# Nanobody design against CRISPR system Cms protein Csm2

Target, bacterial Csm2: MKMDKDSSLKLANKLSEDAKKIAQLWEGERGASKNKIRKFFSEFRRIERVYKNGGSTDESFYRILPQLKLIISKVYYDSQRSGNSLPMSIKSFFEKEIKSISVKEDFEEFMLYFEAILGFANLKN

Starting nanobody, numbered sequentially along the chain: DVQLVESGGGVVQPGGSLRLSCVASGYSVSSMSFGWYRQAPGKEREKVAHITLYGLTSYADSAKGRFTISRDESKNTVYLQMNSLRPEDTAAYYCRAFNRSEGGYYWGQGTLVTVSS

Co-folded model of the target and the binder:
């Protein structure tokens, strides 16, 4: 597949711009804990590692898809600890993003996007 | 509600080209990921091409180098440009969208492509 250089640059810029917007929103949110958000990122990384160890195939993606969906419930049940609940806007972000992941390429793109958000975000503990 | 309407199918000789269109309504194509799938008679539906929310594309081995998926936000349309068509490309072609906001899949009704000598 030949990809136009200008198209590749445009898409990379759009991903970075959207990631920066999300990062700015998170910086303004009370309770946007760096440690909690990085803990969820580590969970996604663990699942990604299993996916890659399975050969990064459609089959390996569908094997890990239930674990990926389970993060939605973990994000919402995180509020059972007093004073440590993530803001609803961030919980909703994770739910919407996980629901958007339908094929392995969506998952691969989300990992780049989430990493970009964390790279831009200056969050507090 | 997302509605998808495919068009552009037809009868073409081997080596020919067709461009399929998938017109979306209800949501912007920039907020959805899309796939083109096909189903030949007696066969299971298979993914041919996919485009992610931020434009990452992927193709089945049988389509690589011949087919191109793209989107046009101004027309709220996703395309499949099919070049160097072969008889084995004969199938019903379906557009599928996944909506980021709702978390649901949507299918078009399909458009028939026949490649025959």
């Amino acid at each position: 597949m030949k990809m136009d250089k200008d198209s590749s640059l445009k898409l990379a810029n759009k991903l970075s711009e959207d990631a920066k917007k999300i990062a700015q929103l998170w910086e303004g949110e009370r309770g946007a804990s760096k440690n909690k958000i990085r803990k969820f990122f580590s969970e996604f990384r663990r699942i990604e590692r299993v996916y890659k160890n399975g050969g990064s195939t459609d089959e390996s993606f569908y094997r890990i898809l239930p674990q990926l969906k389970l993060i939605i419930s973990k994000v919402y049940y995180d509020s059972q600890r007093s004073g440590n609940s993530l803001p609803m806007s961030i919980k909703s972000f994770f739910e919407k993003e996980i629901k958007s992941i339908s094929v392995k390429e969506d998952f691969e793109e989300f990992m780049l996007y989430f990493e970009a958000i964390l790279g831009f975000a200056n969050l507090k503990n | 509600d997302v509605q998808l309407v495919e068009s552009g199918g037809g009868v073409v000789q081997p080596g020919g080209s067709l461009r399929l269109s998938c017109v979306a309504s209800g949501y912007s194509v920039s907020s959805m990921s899309f796939g083109w799938y096909r189903q030949a008679p007696g066969k299971e539906r298979e993914k041919v091409a996919h485009i992610t929310l931020y434009g990452l594309t992927s193709y089945a081995d049988s389509a690589k180098g011949r087919f191109t998926i793209s989107r046009d936000e101004s027309k709220n349309t996703v395309y499949l440009q099919m070049n160097s068509l072969r008889p084995e490309d004969t199938a019903a072609y379906y557009c599928r969208a996944f909506n980021r906001s709702e978390g649901g899949y949507y299918w078009g009704q399909g458009t028939l492509v026949t490649v025959s000598s």

All structures and outcomes here are computed predictions, not laboratory measurements.

## The CDR2 and CDR3 contacts

With H50M, Y54N and F98Q, the modelled complex seems far more loosely bound. In the starting binder, His50 hydrogen-bonds to target Asp106, Tyr54 lies against target Lys14 and Leu15 while bonding to Asp18, and Phe98 rests on target Lys99 and Ser100. The variant gives up all these rings and cannot be placed reliably, so no single mutation can be blamed. The starting design remains the parent sequence, the best so far on which each variant is built.

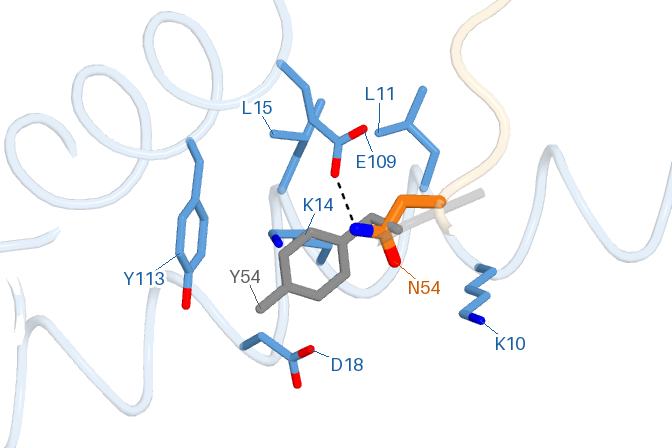
Y54N near target Lys14, Leu15, Asp18 and Glu109, with the old side chain gray, the new one orange and target residues blue. Each close-up shows one of several predicted models, with close polar atoms joined by dashes; a bond that most other predictions lack is treated as absent in the text.

Variant G103Q has lower predicted affinity than the parent sequence. Gly103 in CDR3 only grazes target Lys99, whereas glutamine hydrogen-bonds to that residue's backbone. However, binder Phe98 loses its packing against the same lysine, which may cost more than the new bond returns.

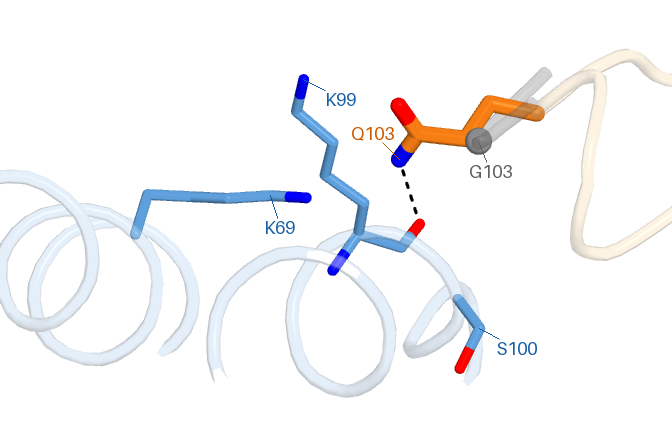
G103Q beside target Lys69, Lys99 and Ser100.

Together, H50K and R100Q seem to diminish predicted affinity sharply. In the parent sequence, His50 touches target Val103 and bonds to Asp106, while binder Arg100 forms a salt bridge with target Glu97. Neutral glutamine cannot keep that bridge, and lysine may not reproduce the geometry of a histidine ring, but the variant's placement is too uncertain to confirm either cause.

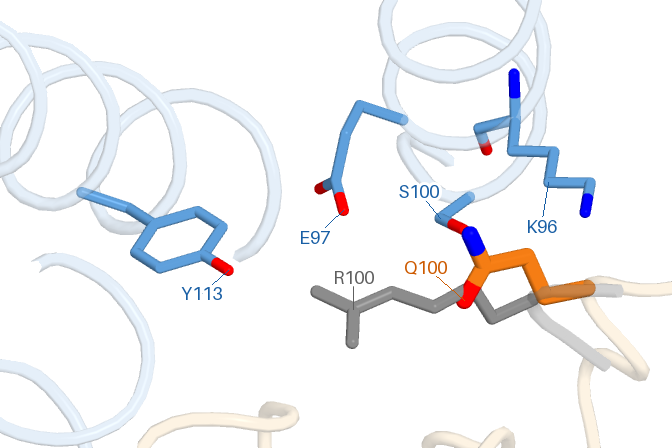
R100Q laid onto the parent sequence's pose, near target Lys96, Glu97 and Ser100.

The binder is altered by S101E, and its predicted grip on the target tightens. Ser101 in CDR3 has no lasting contact, while Glu101 makes a backbone hydrogen bond with target Lys96, and its negative charge plausibly suits that lysine. Binder His50 and Thr52 also gain packing against target Asp106, although binder Tyr105 loses its packing on target Ser102. S101E is carried forward.

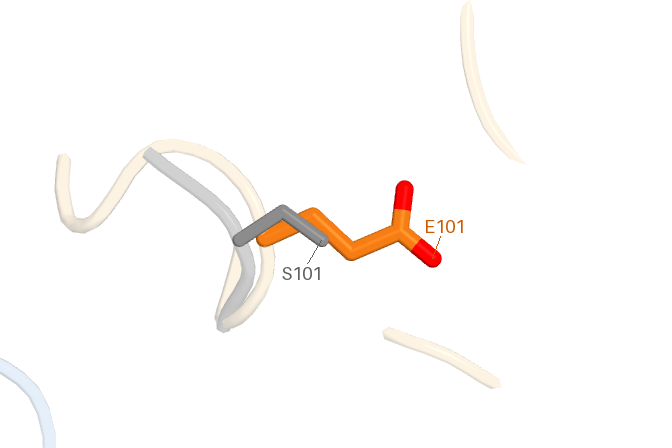
S101E, with the previous binder laid onto the new pose and no target residue close enough to draw.

## CDR2 and the helices around target Asp18 and Glu109

Variant Y54R, modelled against the target, shows essentially no change in affinity. Arginine keeps tyrosine's packing on target Lys14, Leu15 and Glu109, reaches Tyr113, and forms salt bridges with Asp18, Glu97 and Glu109. The binder shifts, however, losing the backbone bond from its Leu53 to target Glu109 and the packing of its His50 on target Asp106. Gains and losses may cancel, and the parent sequence keeps Tyr54.

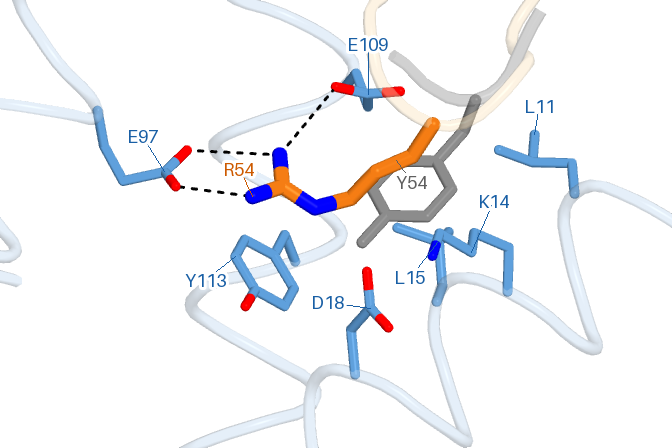
Y54R among target Lys14, Leu15, Asp18, Glu97, Glu109 and Tyr113.

When H50N, L56E and S58Y are introduced into the parent sequence, predicted binding is greatly weakened. Beforehand, binder His50 bonds to target Asp106, and binder Leu56 and Ser58 both meet target Glu105. No dependable arrangement emerges for the variant. A glutamate at position 56 could be repelled by this acidic patch, though its effect cannot be separated from the others.

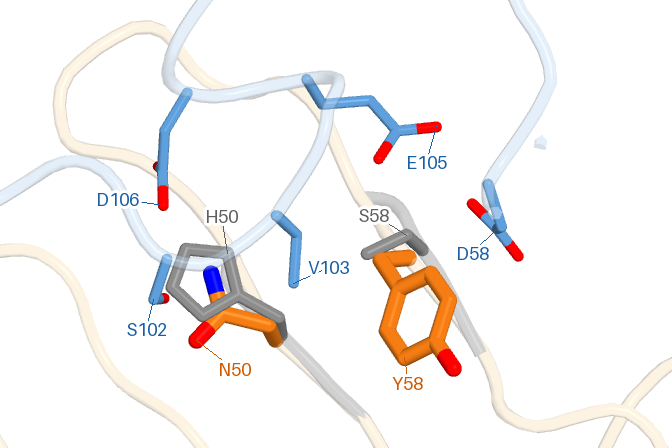
H50N and S58Y laid onto the parent sequence's pose, near target Val103, Glu105 and Asp106.

With T52S and G103L, the complex is predicted to be much more loosely bound. Binder Thr52 sits against target Glu105 and Asp106 and bonds to Glu109, while binder Gly103 just brushes target Lys96. The mutations remove a methyl group from CDR2 and add bulk to CDR3, but without a trustworthy structure the contacts do not explain the loss.

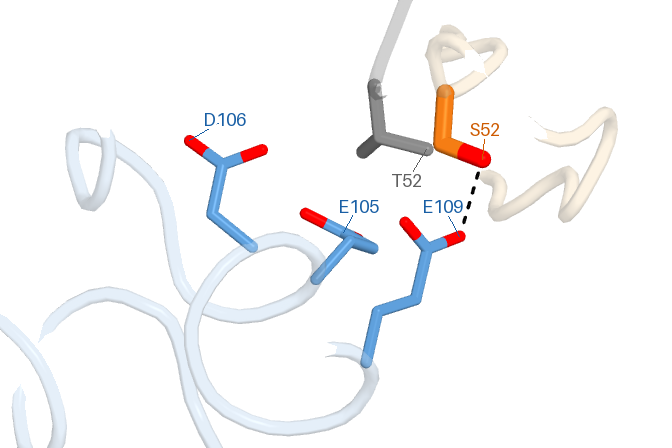
T52S beside target Glu105, Asp106 and Glu109.

The variant carrying L53N and E101D falls far below the parent sequence in computed affinity. Both original residues make backbone hydrogen bonds, Leu53 with target Glu109 and Glu101 with target Lys96. The replacements could in principle keep such bonds, so altered loop shape or aspartate's shorter reach may matter. The variant's position on the target is unresolved.

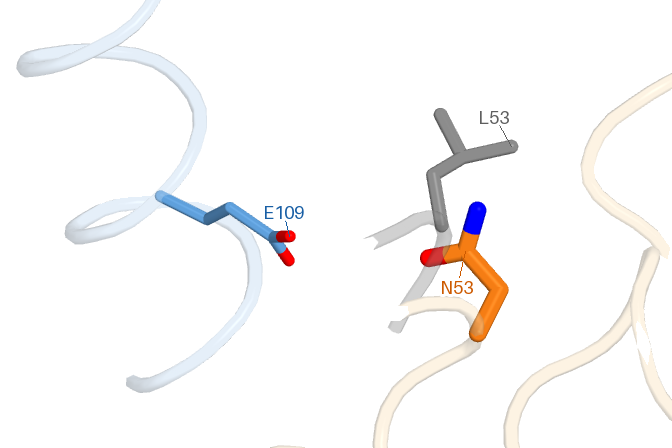
L53N next to target Glu109.

Pairing T52S with Y54R seems to enhance predicted affinity. Ser52 hydrogen-bonds to target Asp106, where threonine bonds to Glu109, and Arg54 forms salt bridges with target Asp18 and Glu97. As the binder shifts, its Gly55 gains a backbone bond with target Glu109 and its Leu56 meets target Leu11. Since Y54R alone is neutral, serine makes the difference in this setting, perhaps by giving the loop room to settle around the arginine's contacts. Both mutations join the parent sequence.

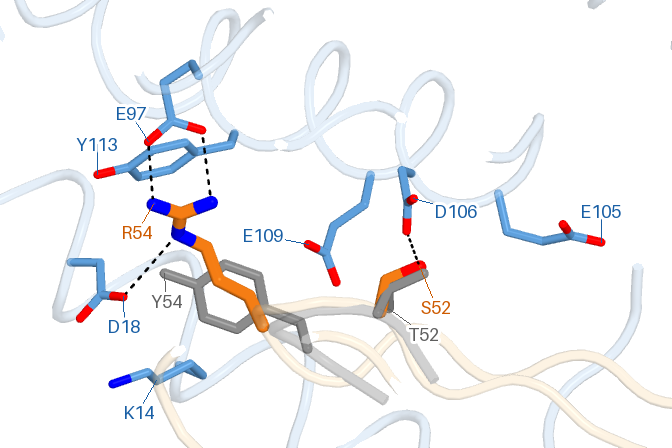
Y54R and T52S with target Asp18, Glu97, Asp106, Glu109 and Tyr113.

## The surfaces by target Lys99 and Glu105

The binder is altered by G103L alone, and its modelled hold loosens. Glycine has no stable contact here, and leucine adds packing against target Lys99. Over in CDR2, though, Ser52 trades its bond with target Asp106 for one with Glu109, and binder Leu53 loses its backbone bond. These distant changes may outweigh the local gain.

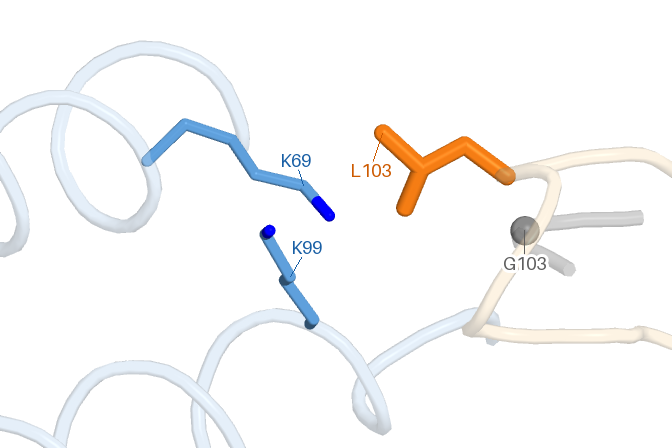
G103L near target Lys69 and Lys99.

The variant combining S58G, G103L and Y105E shows a gain in predicted affinity. Gly58 gives up serine's hydrogen bond to target Glu105, the binder's new Glu105 drops tyrosine's contacts with target Ser102, and Leu103 again lies against target Lys99. Meanwhile, binder Ser52 gains bonds to the backbone of target Glu105 and Asp106, and framework Lys47 gains a salt bridge with target Asp58. Because G103L alone is unfavorable, the gain appears to need S58G, Y105E or both, possibly because CDR2 can then sit closer. All three mutations are carried forward.

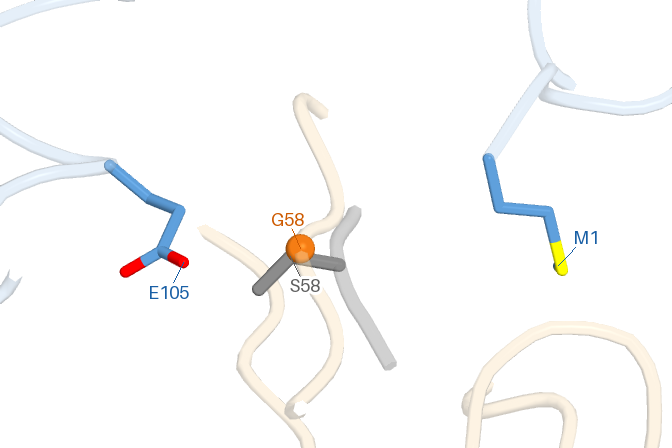
S58G beside target Met1 and Glu105.

## The loops facing target Ser100 to Glu109

When S33N, H50K and G55V enter the parent sequence, binding is expected to be far weaker. Ser33 in CDR1 hardly reaches target Asp106, binder His50 bonds to that aspartate, and binder Gly55 makes a backbone bond with target Glu109. The variant has no reliable placement. Losing His50 is again a plausible cause, but it is not isolated.

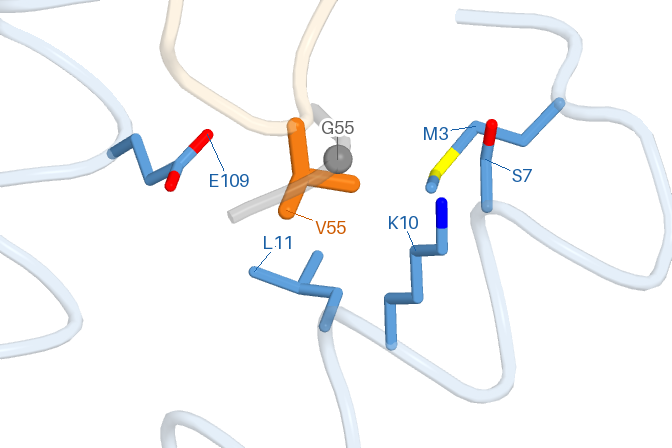
G55V near target Met3, Ser7, Lys10, Leu11 and Glu109.

With L53W, F98I and R100I, the computed complex seems much less tightly bound. In the parent sequence, Leu53 skims target Glu109, Phe98 rests on target Ser100, and Arg100 pairs with target Glu97 despite lying near the positive Lys96. Isoleucine cannot form that salt bridge, and tryptophan may crowd CDR2, but the variant's structure is too doubtful to tell which matters.

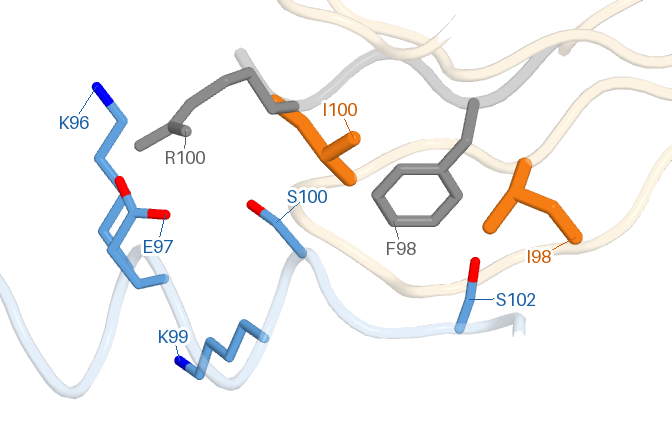
R100I and F98I with target Lys96, Glu97, Lys99, Ser100 and Ser102.

Variant L53H has greatly decreased predicted affinity relative to the parent sequence. Neither side chain makes much contact: leucine grazes target Glu109 and histidine grazes target Ser100. Yet the binder moves, its His50 leaves target Val103, and its Ser52 loses the bonds to the backbone of target Glu105 and Asp106. Leucine may therefore support the shape of the loop.

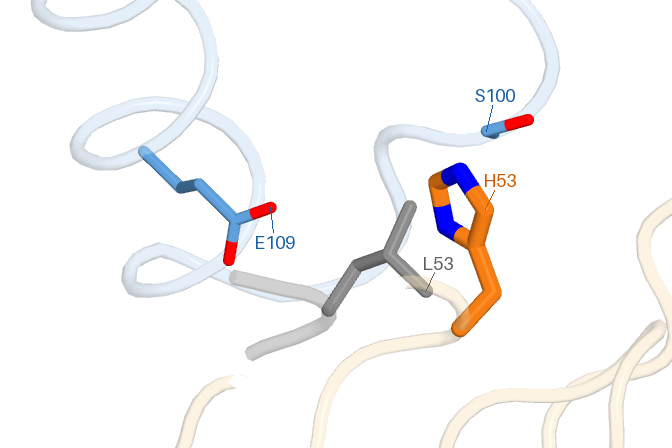
L53H with target Ser100 and Glu109.

H50Y and F98W together seem to diminish modelled affinity severely. Tyr50 keeps histidine's contacts with target Val103, Glu105 and Asp106, while Trp98 lies on target Ser102 instead of Ser100. The binder shifts, and its Ser52 exchanges its bonds with target Glu105 and Asp106 for one with Glu109. Either larger ring could be displacing CDR2.

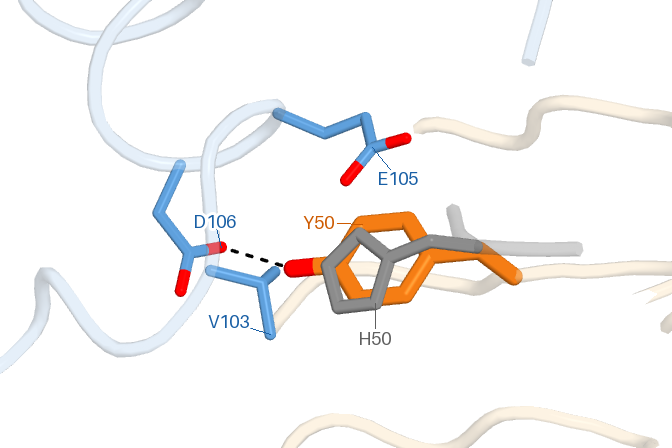
H50Y against target Val103, Glu105 and Asp106.

## CDR2 and the target's N-terminal region

The binder is altered by G55V and G58R, and its predicted grip becomes much looser. Val55 keeps the backbone bond with target Glu109 and adds packing on Leu11, Lys14 and Leu15. Arg58 forms a salt bridge with target Glu108, which glycine cannot offer. But the repositioned binder loses the bonds from its Ser52 to target Asp106 and the contact of its His50 with target Val103, suggesting that one or both glycines allow a close fit.

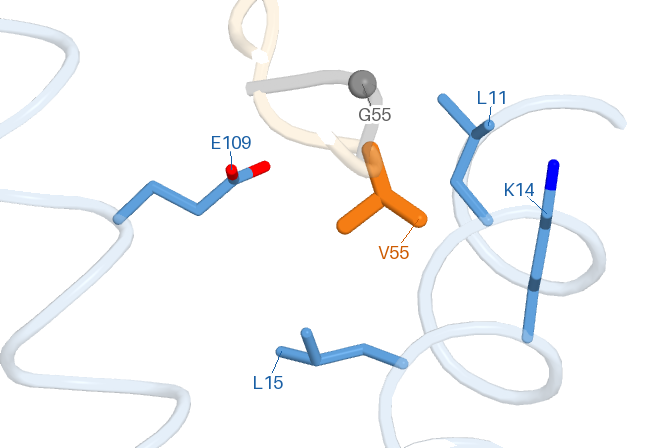
G55V among target Leu11, Lys14, Leu15 and Glu109.

The variant with L56V and G58F shows a large loss in computed affinity. Val56 keeps target Leu11 and Glu109 and gains Met3, but lacks leucine's packing on Glu105 and Glu108. Phe58 spreads over target Met1, Met3 and Glu105. Once more the binder shifts and its Ser52 loses its bonds to the target backbone, which the added hydrophobic contact apparently cannot offset.

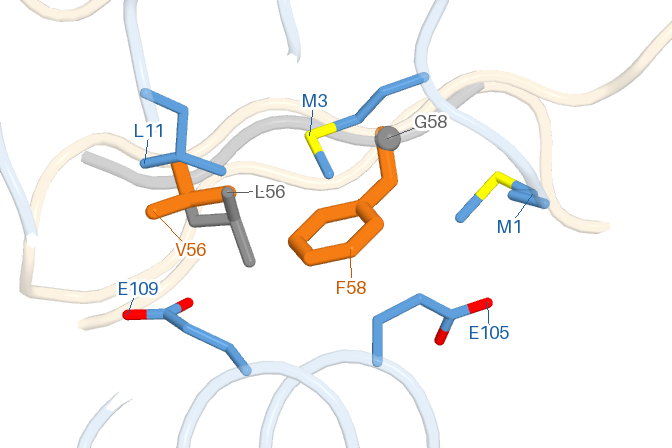
L56V and G58F near target Met1, Met3, Leu11, Glu105 and Glu109, with the previous binder laid onto the new pose.

## The interface as a whole

The best design carries T52S, Y54R, S58G, S101E, G103L and Y105E. It is predicted to bind far better than the starting nanobody, and its interface is modelled with confidence.

Final sequence: DVQLVESGGGVVQPGGSLRLSCVASGYSVSSMSFGWYRQAPGKEREKVAHISLRGLTGYADSAKGRFTISRDESKNTVYLQMNSLRPEDTAAYYCRAFNREELGEYWGQGTLVTVSS

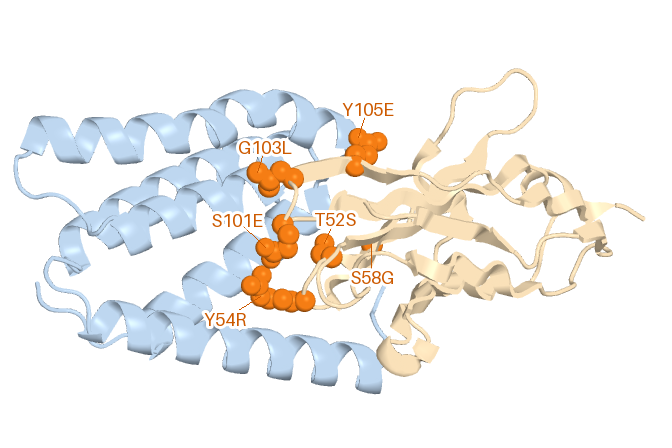
The whole final complex, with the target pale blue, the binder pale orange and side chains that differ from the start as orange spheres.

The predictions favor a CDR2 seated closely on the acidic target helix bearing Glu105, Asp106 and Glu109. On the binder, that means histidine at 50 and a small hydroxyl side chain at 52 to bond with target Asp106. Serine at 52 is favored together with arginine at 54, whose length and charge suit target Asp18 and the surface of Lys14, Leu15 and Tyr113. Leucines at binder positions 53 and 56 and glycines at 55 and 58 complete the loop, while framework Lys47 pairs with target Asp58 and Glu105.

In CDR3, the favored arrangement has complementary charges, with Arg100 facing target Glu97 and Glu101 facing target Lys96, alongside Phe98 on target Ser100. Binder Gly58, Leu103 and Glu105 are supported only as a set, and the case for keeping His50, Phe98 and Arg100 rests on variants with several mutations.

The predictions disfavor histidine at binder position 53, and combinations that replace His50 or add bulk at 55 or 58. Above all, they disfavor new peripheral contacts that come at the expense of the bonds from binder Ser52 to target Glu105 and Asp106.